Biochemist: The target is a ribosomal protein from Staphylococcus gallinarum, and the binder is a nanobody. Nothing here has been measured in a lab: the structures are computed, and each effect is called from a structure prediction model's score for the interface.
Target sequence: MNKDQIINFLGLAMRAGKVKTGESVILNDLKKNKLKFVIVASDASENTTKVIKNKCDSNRVPMRIFASRVELGQALGKSERVNIGIYRSRFC
Starting nanobody: QVQLQESGGGLVQAGGSLRLSCAASGSILGIFFMDWDRQAPGKQRELVATISVDGSTNYADSVKGRFTISRDNAKNTVYLQMNSLKPEDTAVYYCNALIFLASGDIDYYWGQGTQVTVSS

This is the structural model for those sequences.
Amino acid sequence: MNKDQIINFLGLAMRAGKVKTGESVILNDLKKNKLKFVIVASDASENTTKVIKNKCDSNRVPMRIFASRVELGQALGKSERVNIGIYRSRFC
Amino acid sequence: QVQLQESGGGLVQAGGSLRLSCAASGSILGIFFMDWDRQAPGKQRELVATISVDGSTNYADSVKGRFTISRDNAKNTVYLQMNSLKPEDTAVYYCNALIFLASGDIDYYWGQGTQVTVSS
Repeated sequence: MNKDQIINFLGLAMRAGKVKTGESVILNDLKKNKLKFVIVASDASENTTKVIKNKCDSNRVPMRIFASRVELGQALGKSERVNIGIYRSRFC
Repeated sequence: QVQLQESGGGLVQAGGSLRLSCAASGSILGIFFMDWDRQAPGKQRELVATISVDGSTNYADSVKGRFTISRDNAKNTVYLQMNSLKPEDTAVYYCNALIFLASGDIDYYWGQGTQVTVSS
């Protein structure tokens, strides 16, 4: 699977309600144990990355850096996005 | 359903090398990330190396220059080449992956681990 195929699947996941974006939504839903994985853009600010990283660590949710904010926005059919939360199936 | 199976662990003398493999099986469309973690007795699990779908890699400072992560997309397999091994590298090594399933789901999987023991 290449990067373009990943971007297409993230778009399908968004339309199916399996992923969401937005710092406030993701931080709240991490606390509620709704997320299984978080993606953060490589060009997110240091403060944004640190805040999300700390919340992921405290809730034992893996976080990885992938793509730019433009690419993540394109994946989701939106403008620039700095984060994506992947949801556990019972919360989709 | 997906299974991750680690292999390649064992006993090796300090200064030696090992190559770990992690094979993913099941109805897989593709692998987004593959990681190697390790856990030594009485210590917290730590990220050792990661490789993303675009080939980008990251390493823990303690292993930089000695370990190399790579992947073979045709075999759905990730490798960890471990050179210049030290007794401090002794741990159970775990493979983890974020995987796109044939069902259209995205899920995170982890293996059962393989023991690496480095004697002085």

Biochemist: Trial 1 is leucine 98 to tyrosine, in the binder's CDR3. Leu98 sits against the target's Phe37 and Ile86. Is the variant predicted to bind worse than the current lead, which for now is the starting design?

Structural biologist: Yes, worse by prediction, so the starting design stays the lead. Tyr98 keeps Phe37 and reaches target Pro62, but loses Ile86. Around it, binder Phe33, Val53 and Tyr108 each give up a target contact, which outweighs small gains elsewhere. The bulkier, more polar ring probably fits less well beside Ile86.

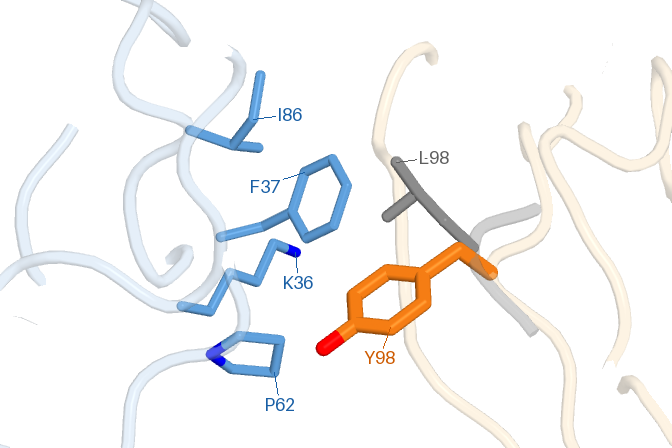
Leucine 98 to tyrosine, with the old side chain in gray, the new one in orange and target residues Lys36, Phe37, Pro62 and Ile86 in blue. The close-ups each come from a single predicted structure, whose polar contacts are dashed; some don't hold up in repeat predictions, and the text doesn't count them.

Biochemist: Trial 2 makes two CDR3 substitutions: phenylalanine 100 to aspartate and isoleucine 106 to aspartate. Phe100 packs against target Ile6, Phe9 and Leu10. Ile106 lies on target Ile86, and its backbone hydrogen-bonds to target Lys36. Is the pair deleterious to binding?

Structural biologist: Yes, strongly deleterious by prediction, and the starting design remains the lead. The model no longer places either aspartate reliably against the target. Putting two negative charges where greasy side chains were buried is the likely problem, though the trial can't divide the blame between them.

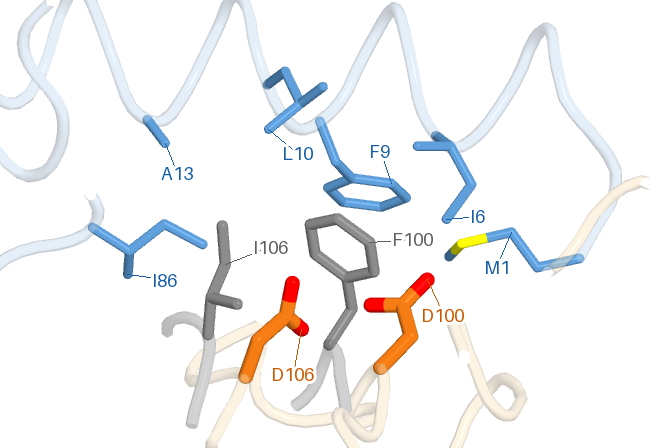
Phenylalanine 100 to aspartate and isoleucine 106 to aspartate, laid onto the earlier design's pose, with target residues Met1, Ile6, Phe9, Leu10, Ala13 and Ile86.

Biochemist: Trial 3 is phenylalanine 32 to serine, in CDR1. Phe32 nestles among target Ile6, Leu10, Ile39 and Phe66. Could this cost the binder some of its grip?

Structural biologist: Yes, the predicted grip loosens, and the lead is unchanged. Ser32 touches only Ile6, and a new contact from binder Ile106 to target Phe9 doesn't make up for it. A small, polar side chain presumably can't fill a greasy pocket.

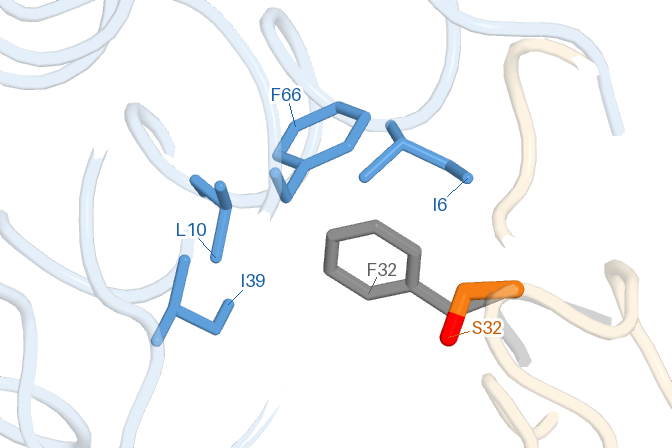
Phenylalanine 32 to serine, with target residues Ile6, Leu10, Ile39 and Phe66.

Biochemist: Consider trial 4, with two CDR3 substitutions: isoleucine 106 to leucine and tyrosine 108 to lysine. Ile106 has the contacts already described, and Tyr108 lies over target Phe37 and Pro62. Do they raise, lower or preserve binding?

Structural biologist: They lower it, according to the model, so the starting design is kept. Leu106 reproduces both of Ile106's contacts, while Lys108 only grazes Pro62. Binder Phe33 also leaves target Phe66, and Leu98 leaves Ile86. A charged chain looks like a poor match for Phe37 and Pro62, but the two changes weren't separated.

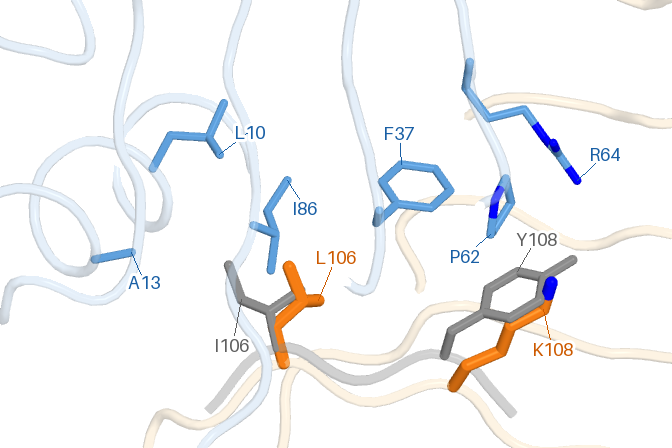
Isoleucine 106 to leucine and tyrosine 108 to lysine, with target residues Leu10, Ala13, Phe37, Pro62, Arg64 and Ile86.

Biochemist: Trial 5 is aspartate 35 to tyrosine, in CDR1. Asp35 forms a salt bridge with target Arg64. Does the substitution weaken the interaction?

Structural biologist: Yes, it is predicted to weaken it greatly, and the lead stands. Tyr35 has no dependable placement at the interface. Tyrosine carries no negative charge to pair with Arg64, which is probably much of the loss.

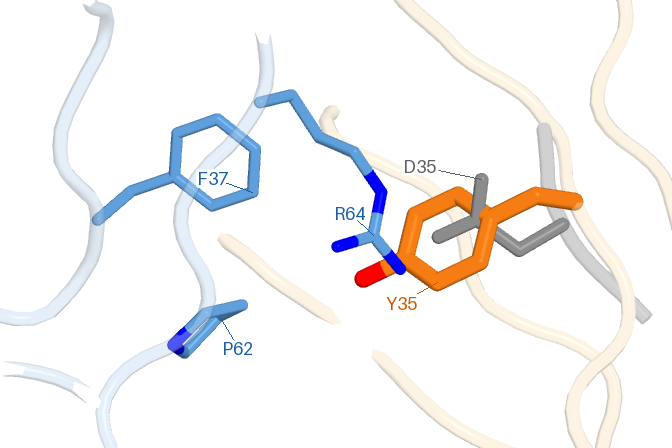
Aspartate 35 to tyrosine, with target residues Phe37, Pro62 and Arg64.

Biochemist: Trial 6 pairs phenylalanine 32 to tyrosine with isoleucine 106 to methionine. Phe32 fills the Ile6, Leu10, Ile39 and Phe66 pocket; Ile106 covers Ile86 and bonds to Lys36 through its backbone. Is this variant worse at binding than the current lead?

Structural biologist: Yes, far worse in the predictions, so nothing is carried forward. Neither new side chain is positioned with any certainty. Tyrosine's hydroxyl may be unwelcome in so nonpolar a pocket, but methionine 106 could share the blame.

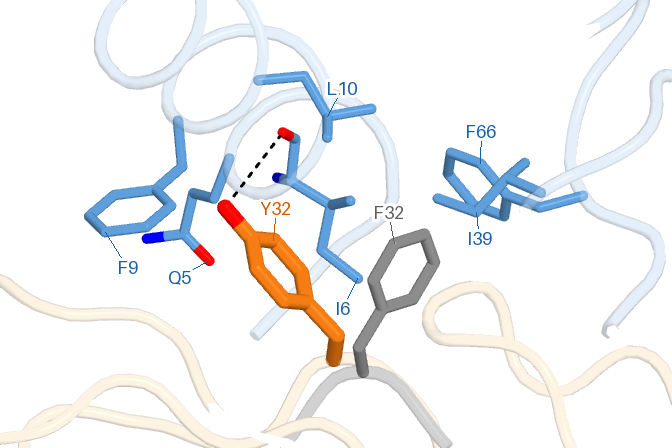
Phenylalanine 32 to tyrosine, with target residues Gln5, Ile6, Phe9, Leu10, Ile39 and Phe66.

Biochemist: Trial 7 is aspartate 107 to proline, in CDR3. Asp107 makes a salt bridge with target Lys36. Is losing it deleterious?

Structural biologist: No, the substitution is predicted to be neutral. With no gain, the starting design remains the lead. Pro107 has only a glancing contact with Lys36, so the salt bridge appears to contribute little overall. The contacts don't show what offsets its loss.

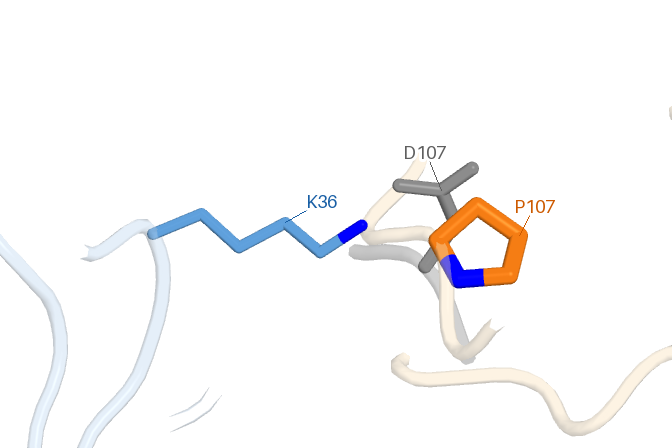
Aspartate 107 to proline, with target residue Lys36.

Biochemist: Trial 8 is tyrosine 108 to glutamate. In the starting design Tyr108 covers target Phe37 and Pro62. Could this cost the binder some grip?

Structural biologist: Yes, the modelled grip loosens, and the lead doesn't change. Glu108 is left at the edge of Pro62 and loses Phe37. Binder Phe33 again drops Phe66, and Leu98 drops Ile86. A charged side chain is probably ill suited to these nonpolar neighbors.

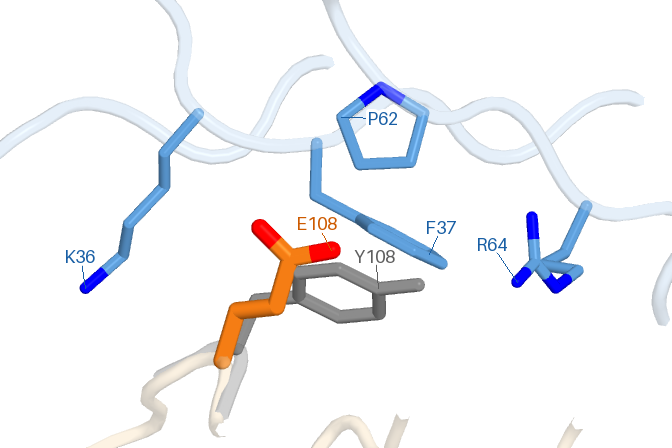
Tyrosine 108 to glutamate, with target residues Lys36, Phe37, Pro62 and Arg64.

Biochemist: Consider trial 9, phenylalanine 32 to asparagine, at the same four-residue pocket on the target. Does it raise, lower or preserve binding?

Structural biologist: It lowers it sharply, by prediction, and the starting design is still the lead. Asn32 can't be placed with confidence. As with serine, a polar side chain seems a poor replacement for a ring among Ile6, Leu10, Ile39 and Phe66.

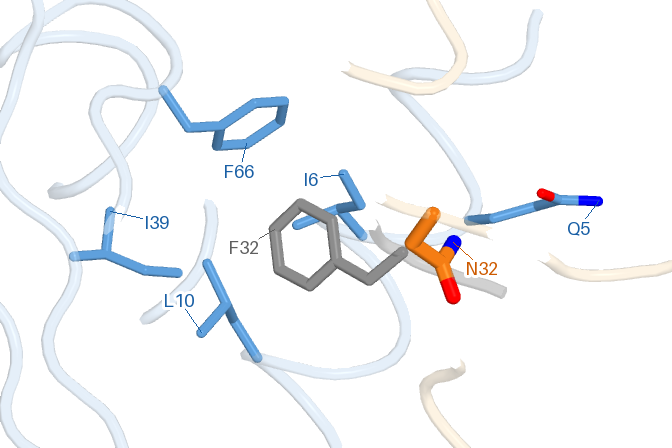
Phenylalanine 32 to asparagine, with target residues Gln5, Ile6, Leu10, Ile39 and Phe66.

Biochemist: Trial 10 joins aspartate 35 to tyrosine with aspartate 105 to histidine. Asp35 pairs with target Arg64, and Asp105, in CDR3, with target Lys18. Does this weaken the interaction?

Structural biologist: Yes, the model expects a large loss, and the lead is retained. Neither residue has a trustworthy position. Two acids facing basic target residues are gone, but tyrosine 35 alone was already this damaging, so histidine 105 can't be judged.

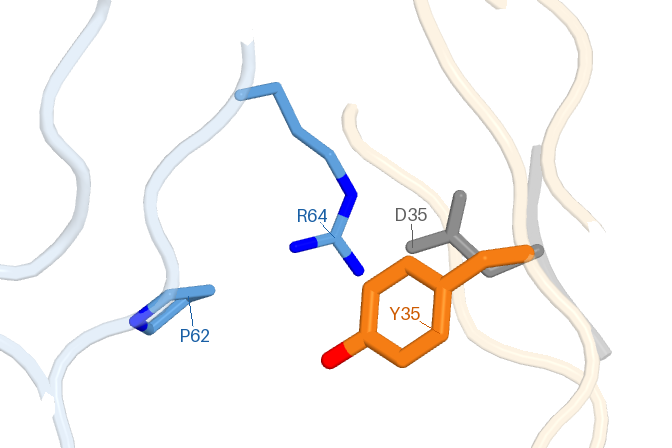
Aspartate 35 to tyrosine, laid onto the earlier design's pose, with target residues Pro62 and Arg64.

Biochemist: Trial 11 is valine 53 to alanine, in CDR2. Val53 touches target Met1, Asn2, Ile6 and Phe66. Is the variant worse than the current lead?

Structural biologist: No, it's predicted to be better, and it becomes the new lead. Ala53 keeps only Ile6, so the contact list doesn't explain the gain. Perhaps the smaller side chain eases the fit.

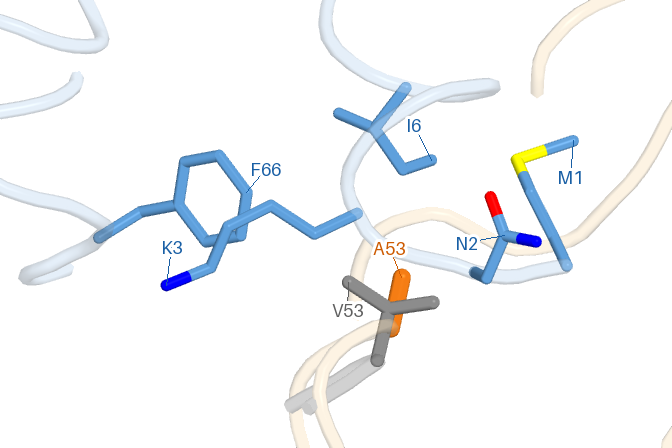
Valine 53 to alanine, with target residues Met1, Asn2, Lys3, Ile6 and Phe66.

Biochemist: Trial 12 adds two CDR1 substitutions to the alanine 53 design: glycine 30 to alanine and phenylalanine 32 to tryptophan. Gly30 just reaches target Met1, while Phe32 fills its usual pocket. Is the pair deleterious?

Structural biologist: No, it is advantageous by prediction, and both changes join the lead. Ala30 now rests on Met1 and Phe9. Trp32 keeps all four of phenylalanine's contacts and adds Ile86, while binder Tyr108 gains a hydrogen bond to Arg64. A few contacts are lost, including Phe33 to Phe37. Added nonpolar surface is the likely benefit, but the shares aren't separated here.

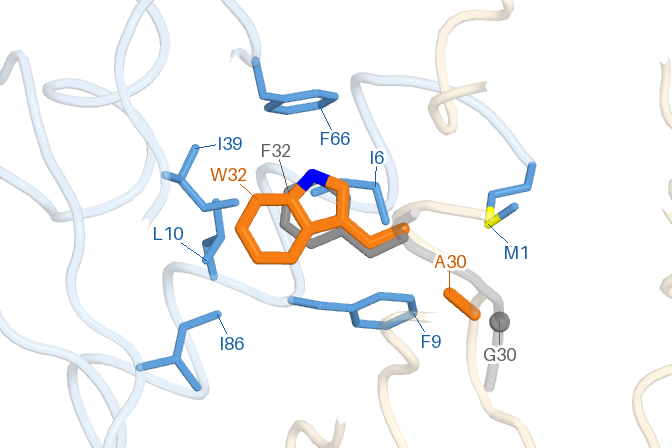
Glycine 30 to alanine and phenylalanine 32 to tryptophan, with target residues Met1, Ile6, Phe9, Leu10, Ile39, Phe66 and Ile86.

Biochemist: Trial 13 reverses one of those, alanine 30 to glycine, keeping tryptophan 32. Ala30 touches target Met1 and Phe9. Could this cost some grip?

Structural biologist: Yes, the predicted grip loosens, so alanine 30 stays in the lead. Gly30 loses Phe9 and nearly all of Met1, and binder Phe100 swaps Leu10 for Met1. Alanine's methyl group therefore seems to help when tryptophan 32 is present.

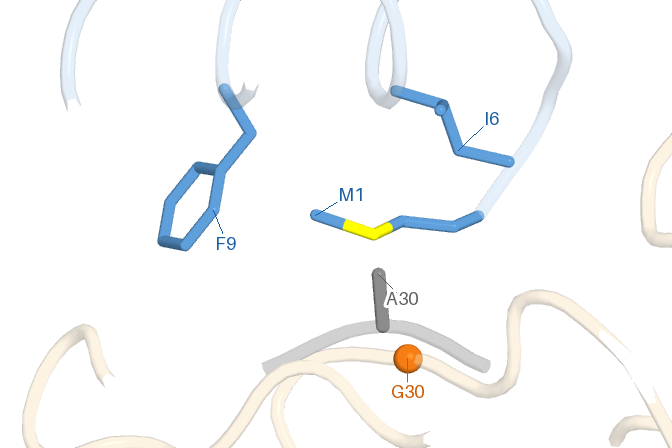
Alanine 30 to glycine, with target residues Met1, Ile6 and Phe9.

Biochemist: Consider trial 14, tyrosine 108 to serine. In this lead Tyr108 packs against target Phe37 and Pro62 and hydrogen-bonds to Arg64. Does it raise, lower or preserve binding?

Structural biologist: It preserves it, as far as the model can tell, and the lead is kept. Ser108 has no lasting contact with the target. Binder Asp54 also loses its salt bridge with target Lys3, while Met34 and Ile51 gain Met1. Those gains may compensate, but the contacts don't settle it.

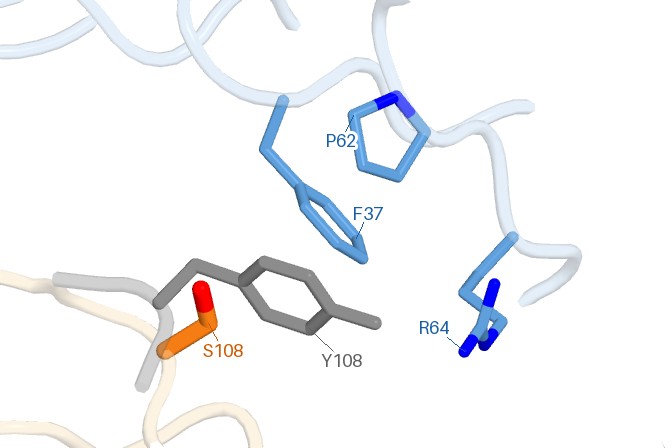
Tyrosine 108 to serine, with target residues Phe37, Pro62 and Arg64.

Biochemist: Trial 15 combines leucine 29 to phenylalanine, in CDR1, with aspartate 105 to methionine. Leu29 touches target Phe9, and Asp105 pairs with Lys18. Does this weaken the interaction?

Structural biologist: Yes, it is predicted to weaken it, and the lead is unchanged. Phe29 still meets Phe9, but Met105 only brushes Lys18 and Ser89. Binder Ala30 loses Phe9, and Tyr108 loses its bond to Arg64. Losing the charge pair with Lys18 is a plausible cause, though phenylalanine 29 isn't cleared.

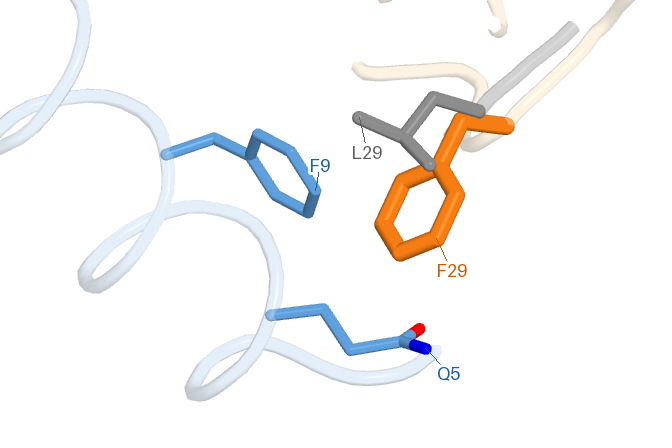
Leucine 29 to phenylalanine, with target residues Gln5 and Phe9.

Biochemist: Trial 16 joins phenylalanine 100 to valine with aspartate 105 to methionine. Phe100 covers target Ile6, Phe9 and Leu10; Asp105 again pairs with Lys18. Is this variant worse than the current lead?

Structural biologist: Yes, worse by prediction, so the lead stands. Val100 retains only Phe9, and Met105 merely skims Lys36. Binder Asp54 also loses its salt bridge with Lys3. A smaller side chain at 100 and a missing charge at 105 could both matter; the trial doesn't separate them.

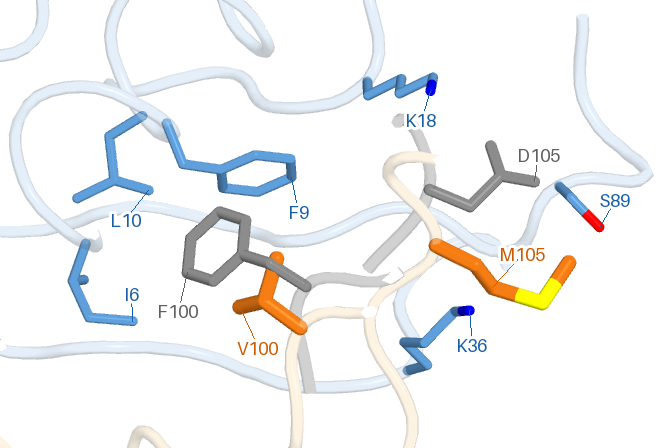
Phenylalanine 100 to valine and aspartate 105 to methionine, with target residues Ile6, Phe9, Leu10, Lys18, Lys36 and Ser89.

Biochemist: Which design is the overall best?

Structural biologist: The one from trial 12, carrying alanine 30, tryptophan 32 and alanine 53. It is predicted to bind far better than the starting design, with moderate confidence in the modelled interface.
Final nanobody: QVQLQESGGGLVQAGGSLRLSCAASGSILAIWFMDWDRQAPGKQRELVATISADGSTNYADSVKGRFTISRDNAKNTVYLQMNSLKPEDTAVYYCNALIFLASGDIDYYWGQGTQVTVSS

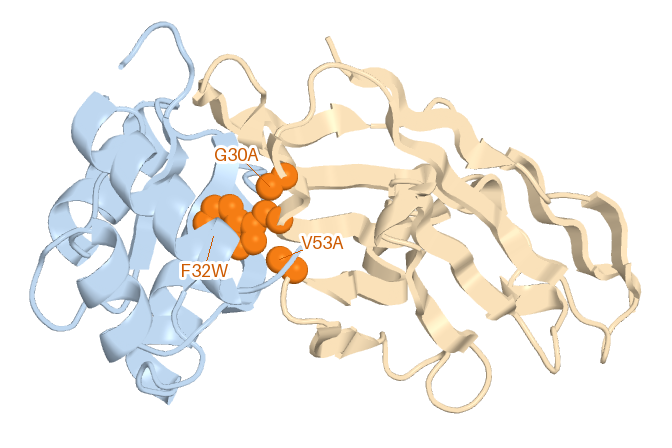
The whole final complex, with the target in pale blue, the binder in pale orange and the side chains that differ from the start as orange spheres.

Biochemist: So what does this target want from a binder?

Structural biologist: The predictions favor a greasy center ringed by acids. Binder position 32 matters most clearly: it wants a large, nonpolar aromatic against target Ile6, Leu10, Ile39 and Phe66. Serine and asparagine fail there, and tyrosine fails in company with methionine 106. Next to it, alanine beats glycine at 30 once tryptophan 32 is in place, and alanine beats valine at 53.

In CDR3, leucine suits 98 better than tyrosine does. Positions 100 and 106 appear to want nonpolar side chains facing Ile6, Phe9, Leu10 and Ile86; avoid placing aspartates at both.

Among the acids, keep aspartate 35 opposite Arg64, since tyrosine there is heavily penalized. Aspartate 105 opposite Lys18 is probably worth keeping, but it was only ever changed alongside another residue. Aspartate 107 looks dispensable, as proline does equally well in the starting design. At 108, avoid glutamate and probably lysine; tyrosine and serine come out level in the final design.